# A nanobody against a haloacid dehalogenase

The target is a haloacid dehalogenase from Tessaracoccus aquimaris: MFVYDLDGVITTRDTLTALIVERLRSRPGRALRAIPHAATRLFCRGAARHDRARAVVGHALAGLGLDEYERLAATVGARLGSDSRWIRRAVCERLRSRHAAGARIVIATASEELLVRALLEGAGVPFDLLSATTLGTGRSGLRVDDYRIGPRKATALLQAGVRIDEATFVTDSTTDLPTARLAASVELVGASRRTSAAFRRAGVAADEGQGTSRR

The starting binder is a 125-residue nanobody: EVQLVESGGGLVQPGGSLRLSCAASGFTLSLYLMAWFRQAPGKEREGVSGIYSRSGTTYYADSVKGRFTISSDNAKNTVYLQMNSLRPEDTAVYYCARLNYYIRDLAYLNNAAYWGKGTLVTVSS

Co-folded model of the target and the binder:
Amino acid sequence: MFVYDLDGVITTRDTLTALIVERLRSRPGRALRAIPHAATRLFCRGAARHDRARAVVGHALAGLGLDEYERLAATVGARLGSDSRWIRRAVCERLRSRHAAGARIVIATASEELLVRALLEGAGVPFDLLSATTLGTGRSGLRVDDYRIGPRKATALLQAGVRIDEATFVTDSTTDLPTARLAASVELVGASRRTSAAFRRAGVAADEGQGTSRR
Amino acid sequence: EVQLVESGGGLVQPGGSLRLSCAASGFTLSLYLMAWFRQAPGKEREGVSGIYSRSGTTYYADSVKGRFTISSDNAKNTVYLQMNSLRPEDTAVYYCARLNYYIRDLAYLNNAAYWGKGTLVTVSS
Repeated sequence: MFVYDLDGVITTRDTLTALIVERLRSRPGRALRAIPHAATRLFCRGAARHDRARAVVGHALAGLGLDEYERLAATVGARLGSDSRWIRRAVCERLRSRHAAGARIVIATASEELLVRALLEGAGVPFDLLSATTLGTGRSGLRVDDYRIGPRKATALLQAGVRIDEATFVTDSTTDLPTARLAASVELVGASRRTSAAFRRAGVAADEGQGTSRR
Repeated sequence: EVQLVESGGGLVQPGGSLRLSCAASGFTLSLYLMAWFRQAPGKEREGVSGIYSRSGTTYYADSVKGRFTISSDNAKNTVYLQMNSLRPEDTAVYYCARLNYYIRDLAYLNNAAYWGKGTLVTVSS
């Protein structure tokens, strides 16, 4: 079994950020309200940093109905999934080969489920389970329901019955150390020297995987 | 605040039909994969059927294909399981569940996030 992160692994860049930028491009008032949360995130770490990221997403999604969000997510997802600058072809080809050989493929991401489904469809990426950030509805429209980042990514996989202790976890980021510590093995994809060193300092043995050169 | 309330269980003869209902509250049903599970005496709980009501995508265990139909009414925030051609081996407690994941393999139906209390279906002459 293989567990793949999305951003920086299957994709070259953060996909939820791309959706947020698209949403905010024509709405400068909402962009201005998001700035304090984005700025304070730079001075936070751990849970506080994740809480600020959640707030930025919340401000970006405010006032959207579900149908409008679905159209946005489908449009952005399809665009990114078909864009060779966004998709790591070597990673996707290896993933397809592993799945064709009978391995289960789990995708675990902090990006949002509807966006990620459209992206994976557009990129032709097979999978058996997707664990992604979920949305709910509130008084002002859509809200973040379950933000699956850092430790929460790991616990969401455990709650889904994913045997992480029998899996190879494919990642690029120290944000995923809680999941990586539970994995049978870890493959680093596109990781910087700083990231590789941080995994070694955390005592997580990791191999260089497919797509170690950024494209 | 998430609640799932099943109804429609009972005693039925072999070859008979029942319709199970699951009234959901505290969340928007169309955002989640909804599923029916069952647990027969002395057996592990197993996935029966699932629906992603926004796309209309449905899933069925092989043992119930062609006999059971899952559906939803998003306006009533309710999921249904129509069970036809019932057999004694369909005797179980049936559970409604909400999954917090997008799945393509029914093997992952075994770990729902929220469960109803269940409704008993007995198929016996």

The target site spans helices carrying Leu66, Glu70, Glu113 and Arg117, strands carrying Leu129, Leu130 and Asp145, and nearby loops. Numbering runs sequentially along each chain, without an antibody scheme. Every structure and change in binding here is predicted, not measured. Edits are always to the binder, and each mutant is compared with the parent sequence, the best design so far.

## CDR3 and the surface around target Leu129

In CDR3, Asp105 grazes target Asp128, while Tyr108 rests against target Arg104 and Asp128. What does D105V + Y108D mean for binding? It is predicted to be greatly reduced, and no reliable complex emerges. Replacing a ring with a carboxylate beside Asp128 may be costly, though the two edits cannot be separated.

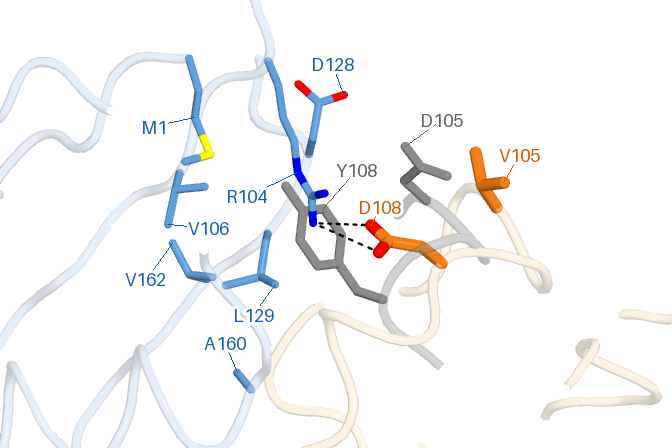
Y108D and D105V near target Arg104 and Asp128, with old side chains gray, new ones orange and target residues blue. Throughout, dashed lines are the polar contacts of just the one model drawn; a bond that most other predictions lack is treated as absent in the text.

Ser55 in CDR2 has no lasting contact, and Tyr101 in CDR3 lies against target Ala160. Does S55D + Y101D make the binder stick better? Yes, predicted binding improves. Asp55 forms a salt bridge with target Arg117, while Asp101 forms one with target Arg148 and touches Leu129. Pairing acids with arginines plausibly helps, and this mutant becomes the parent sequence.

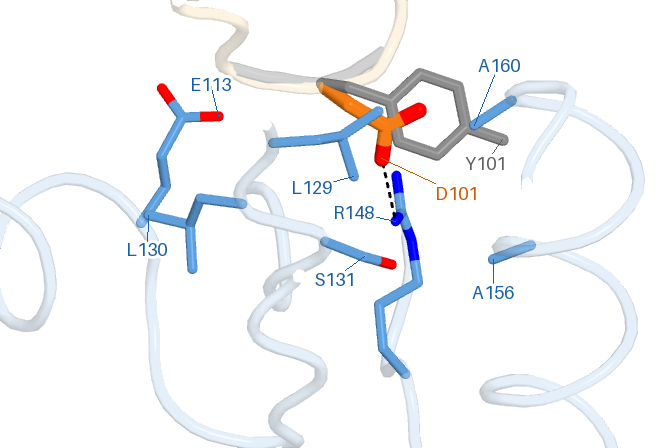
Y101D near target Leu129, Arg148 and Ala160.

Asp101 now has that salt bridge, Ile103 touches target Leu129, and Leu33 makes no steady contact. Does L33I + D101Y + I103V compromise binding? No, it strengthens it in the prediction, and all three edits are kept. Tyr101 covers target Leu129 and Ala160, Val103 stays on Leu129, and Ile33 remains out of contact. The bridge to Arg148 is evidently dispensable, perhaps because nonpolar packing serves as well.

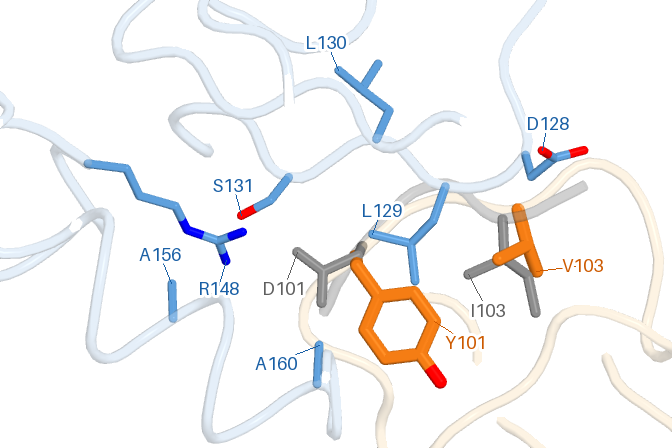
D101Y and I103V near target Leu129, Arg148 and Ala160.

## The flanks at target Asp145 and Phe127

Binder Tyr32 touches target Thr134 and hydrogen-bonds to Asp145. Binder Arg54, Arg104 and Tyr108 lean on target Leu114, Phe127 and Asp128, respectively. Does Y32K + R54G + R104T + Y108F do anything to binding? Yes, it is predicted to weaken it severely, leaving no trustworthy pose. Removing the side chain at 54 could matter, but four simultaneous edits obscure the cause.

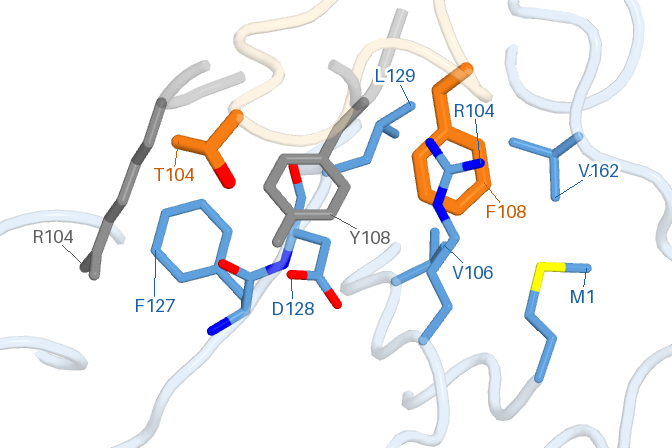
Y108F and R104T, laid onto the parent's pose, near target Arg104, Phe127 and Asp128.

What follows from Y32R + R104M, which replaces only the tyrosine at target Asp145 and the arginine at target Phe127? Predicted binding falls sharply, and the model cannot place the binder with confidence. Arginine could in principle pair with Asp145, and methionine could lie on Phe127, so simple chemical matching does not explain this result.

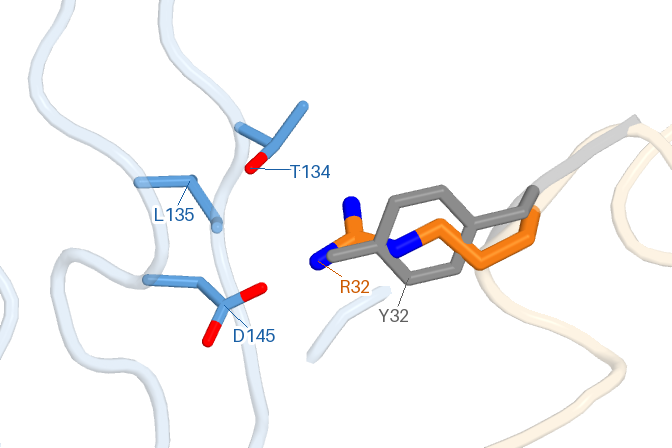
Y32R, laid onto the parent's pose, near target Thr134, Leu135 and Asp145.

Binder Asp55 pairs with target Arg117, Tyr108 contacts target Arg104 and Asp128, and Asn110 touches target Gly161. Does D55E + Y108K + N110Q give a tighter grip? No, the prediction is far worse, with no dependable complex. Two edits merely lengthen a side chain, so losing the ring at 108 is a reasonable, unproven suspect.

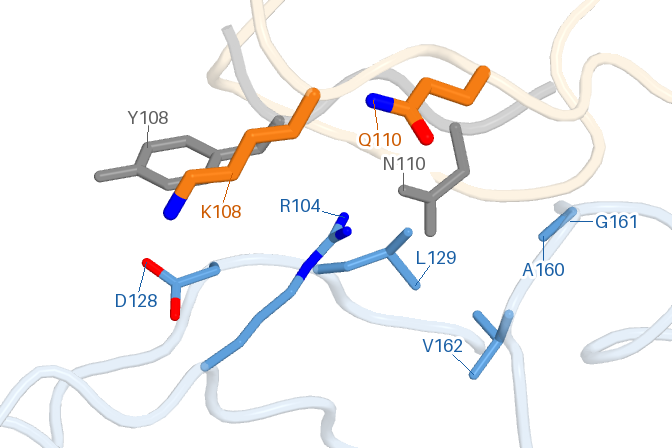
N110Q and Y108K, laid onto the parent's pose, near target Arg104, Asp128 and Gly161.

Binder Tyr32 still sits at target Thr134 and Asp145, and binder Arg104 at target Phe127. Does Y32W + R104N harm binding? Yes, heavily in the model, which finds no convincing pose. Tryptophan is bulkier and lacks tyrosine's hydroxyl, which may spoil the approach to Asp145, though asparagine could share the blame.

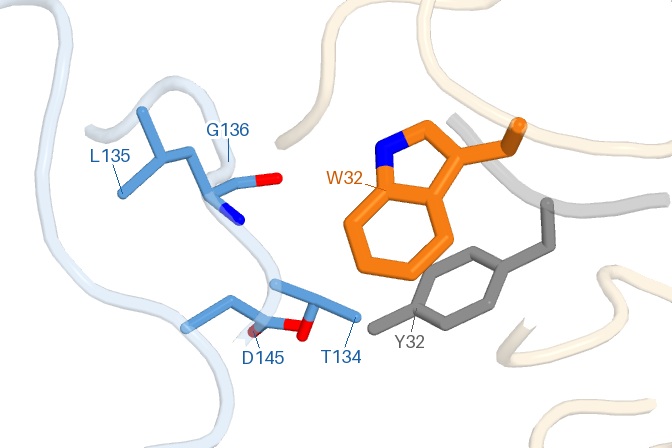
Y32W near target Thr134, Leu135 and Asp145.

Besides those two positions, consider Ser30, which has no stable partner, and Asn100, which has a backbone hydrogen bond to target Arg148. Does S30K + Y32K + N100D + R104T change anything? Yes, it strengthens predicted binding and gives the new parent sequence.

Lys30 reaches target Leu66, Lys32 forms a salt bridge with target Asp145, and Asp100 keeps the bond to Arg148. Thr104 rests on target Phe127, with a backbone-to-backbone hydrogen bond to Asp128. Better charge matching may contribute. Y32K and R104T also appeared in a mutant that fared badly, so their effect has to be read alongside the accompanying edits.

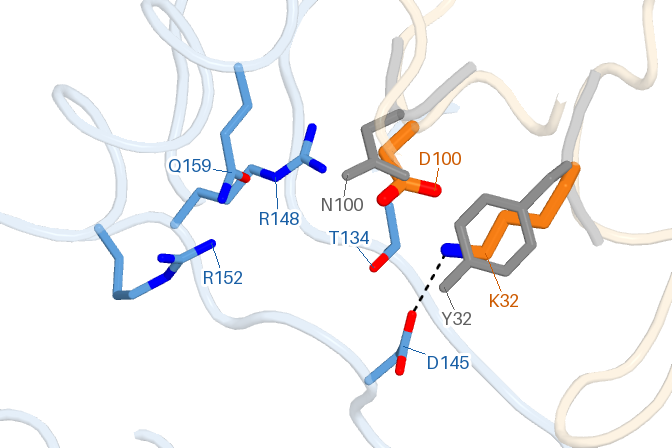
N100D and Y32K near target Asp145 and Arg148.

## The charged helices and their neighbours

Binder Lys30 touches target Leu66, while Tyr108 lies against target Arg104 and Asp128 and hydrogen-bonds to the latter. How does K30L + Y108R affect binding? It is predicted to reduce it. Leu30 still meets Leu66, but Arg108 keeps only a backbone hydrogen bond to target Arg104, and binder Tyr52 loses target Glu113. Every mutant replacing Tyr108 so far has fared worse, suggesting that both ring and hydroxyl may be useful.

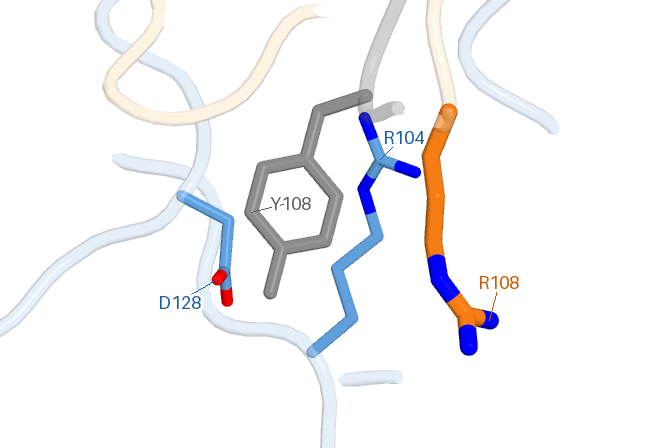
Y108R near target Arg104 and Asp128.

Binder Arg54 forms salt bridges with target Glu112 and Glu113 and touches Leu114, while Asp100 bonds to target Arg148. Does R54Y + D100Q improve attachment? No, computed binding is much worse. Gln100 preserves the backbone bond, and Tyr54 lies against target Glu70 and Leu114, but both salt bridges disappear. A neutral ring is probably a poor substitute for a positive charge among these glutamates.

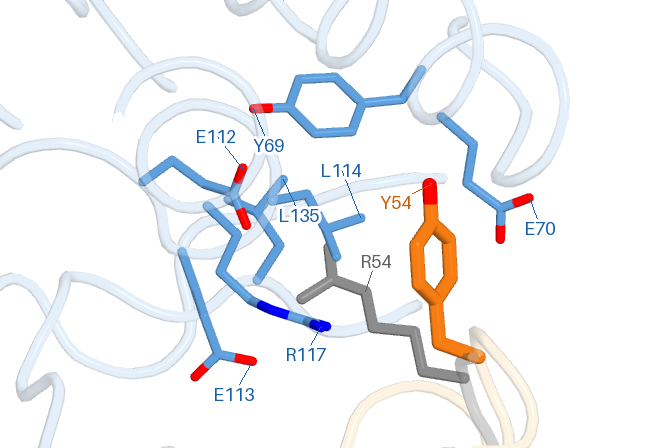
R54Y near target Glu70, Glu112, Glu113 and Leu114.

Binder Thr28 hydrogen-bonds to target Thr137. Tyr102 nestles among target Glu113, Arg117, Phe127 and Leu130, hydrogen-bonding to Arg117 and the Leu130 backbone. Does T28I + Y102R compromise binding? Yes, the predicted loss is large. Ile28 trades its hydrogen bond for packing on target Leu66, Gly136 and Thr137. Arg102 keeps the backbone bond but loses Phe127 and brings positive charge close to Arg117, where repulsion is likely.

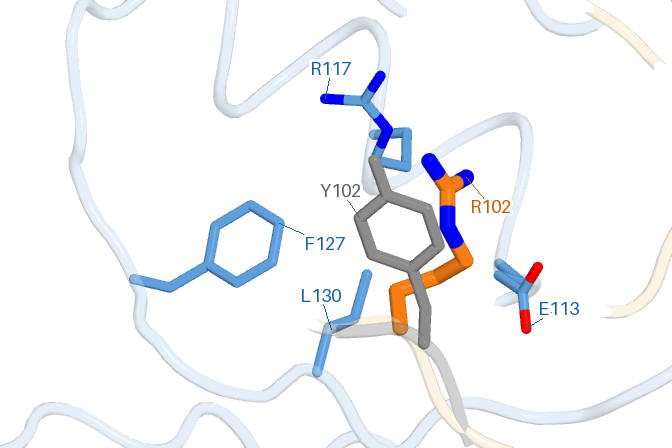
Y102R among target Glu113, Arg117, Phe127 and Leu130.

Binder Lys30 touches target Leu66, Lys32 and Asp55 pair with target Asp145 and Arg117, and Asn111 shares a backbone hydrogen bond with target Ala160. Does K30S + K32Y + D55S + N111G matter? Yes, it weakens predicted binding. Ser30 and Gly111 only brush the target, Ser55 has no steady contact, and Tyr32 returns to Thr134 and a hydrogen bond with Asp145. Giving up the salt bridges at 32 and 55 is a plausible cause.

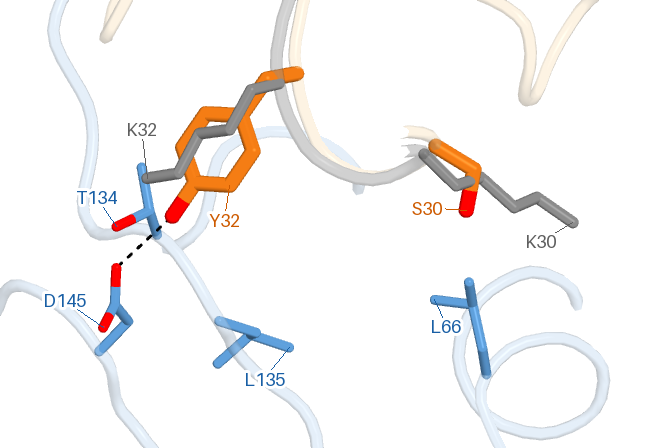
K32Y and K30S near target Leu66, Thr134 and Asp145.

In CDR2, Tyr52 hydrogen-bonds to target Glu113, and Arg54 bridges to target Glu112 and Glu113. What is the consequence of Y52F + R54F? Binding is predicted to drop steeply. Phe52 shifts to target Arg117, and Phe54 lies on target Leu66, Glu70 and Leu114. Both rings find surfaces, but neither can donate a hydrogen bond or offset charge, which this acidic patch appears to need.

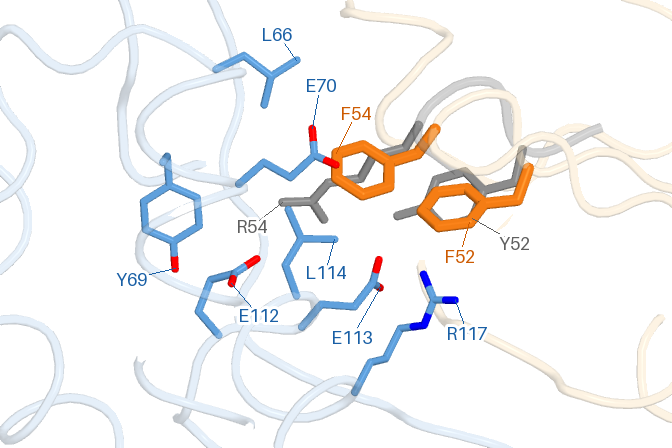
R54F and Y52F near target Glu70, Glu112, Glu113 and Arg117.

Binder Asp55 and Tyr102 both engage target Arg117, Tyr108 holds target Asp128, and Ala112 skims target Gln159. Does D55S + Y102D + Y108K + A112L bind better? No, it is predicted to be far worse, without a credible pose. Losing two well-packed rings and a salt bridge together could account for that, although no edit is isolated.

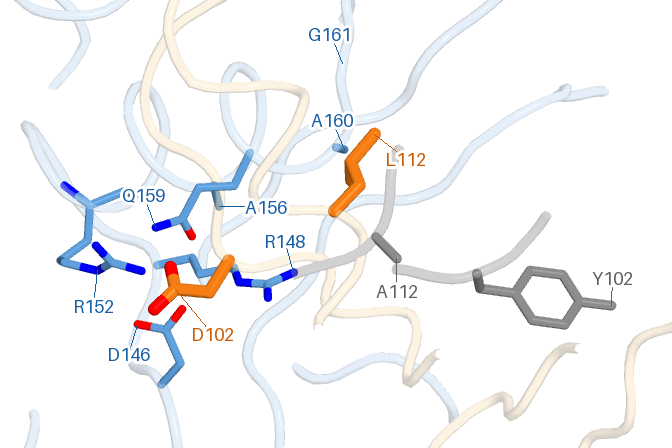
Y102D and A112L, laid onto the parent's pose, near target Arg148, Gln159 and Ala160.

## CDR1 and the edges of the site

Leu29 in CDR1 has no persistent target contact, and Asn111 in CDR3 has its backbone bond to target Ala160. Does L29F + N111S damage binding? No, predicted binding strengthens, and both edits enter the parent sequence. Phe29 still makes no steady contact, Ser111 only grazes target residues 159 to 161, and binder Thr28 gains a hydrogen bond to the target Thr137 backbone. The edited residues' contacts do not explain the gain, though Phe29 might help shape CDR1.

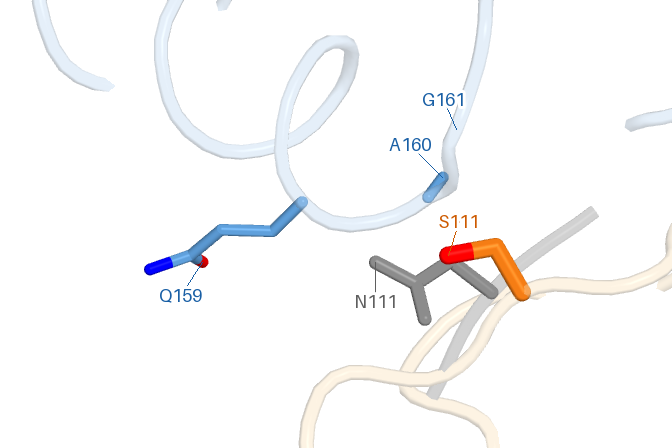
N111S near target Gln159, Ala160 and Gly161.

Binder Lys32 pairs with target Asp145, and Arg54 now bridges to target Glu70, Glu112 and Glu113. Asp105 has no steady contact and Ser111 only faint ones. Does K32Y + R54G + D105N + S111N have any effect? Yes, modelled binding weakens. Tyr32 hydrogen-bonds to Asp145 and the target Leu135 backbone, but Gly54 has no lasting partner, and the asparagines add no contacts. The lost salt bridges probably outweigh the new ones that binder Lys30 makes with target Asp67 and Glu70.

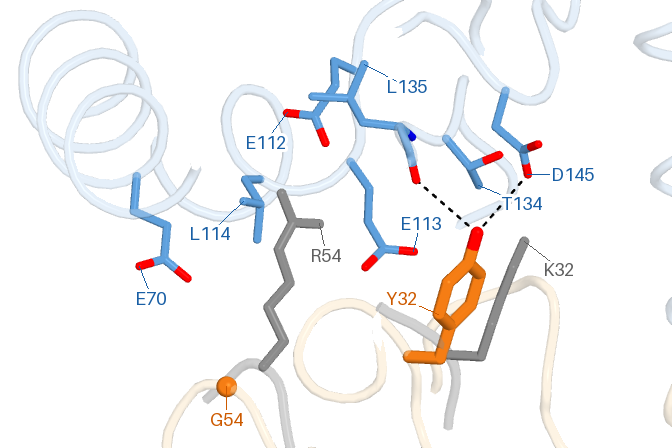
R54G and K32Y near target Glu70, Glu112, Glu113 and Asp145.

Binder Leu31 spans target Leu66 and Leu135, and Val103 rests on target Leu129. What does L31V + V103P do to binding? It greatly reduces it in the prediction. Val31 reaches Leu66 but not Leu135, and Pro103 barely meets Asp128 and Leu129. Thinner nonpolar packing is a likely reason, and proline may also constrain the backbone beside Tyr102.

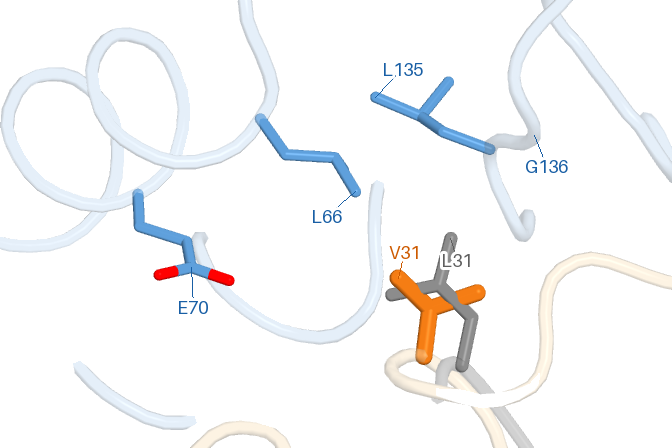
L31V near target Leu66 and Leu135.

## What this target wants

The best design is the parent sequence established by L29F + N111S. It carries L29F + S30K + Y32K + L33I + S55D + N100D + I103V + R104T + N111S and is predicted to bind far better than the start, with a confidently modelled interface.

Its sequence is: EVQLVESGGGLVQPGGSLRLSCAASGFTFKLKIMAWFRQAPGKEREGVSGIYSRDGTTYYADSVKGRFTISSDNAKNTVYLQMNSLRPEDTAVYYCARLDYYVTDLAYLNSAAYWGKGTLVTVSS

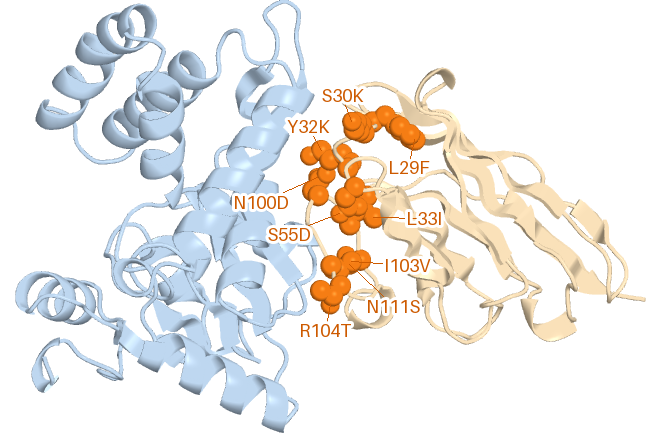
The final complex, with the target pale blue, the binder pale orange and side chains that differ from the start as orange spheres.

The predictions favor matched charges: binder Arg54 among target Glu70, Glu112 and Glu113, Asp55 against target Arg117, and Lys32 against target Asp145. They favor hydroxyl groups on binder Tyr52 and Thr28, facing target Glu113 and Thr137.

In CDR3 they favor Tyr102 between target Arg117 and Phe127, and Tyr108 against target Arg104 and Asp128. Backbone hydrogen bonds from binder positions 102 and 104 to target Leu130 and Asp128 hold the loop alongside the target chain. Nonpolar cover comes from binder Tyr101 and Val103 on target Leu129, and binder Leu31 across target Leu66 and Leu135.

Because the edits came in groups, these preferences are inferences. The predictions argue against removing the charge at 54, putting a charged residue at 102, replacing Tyr108, or combining a shorter side chain at 31 with proline at 103.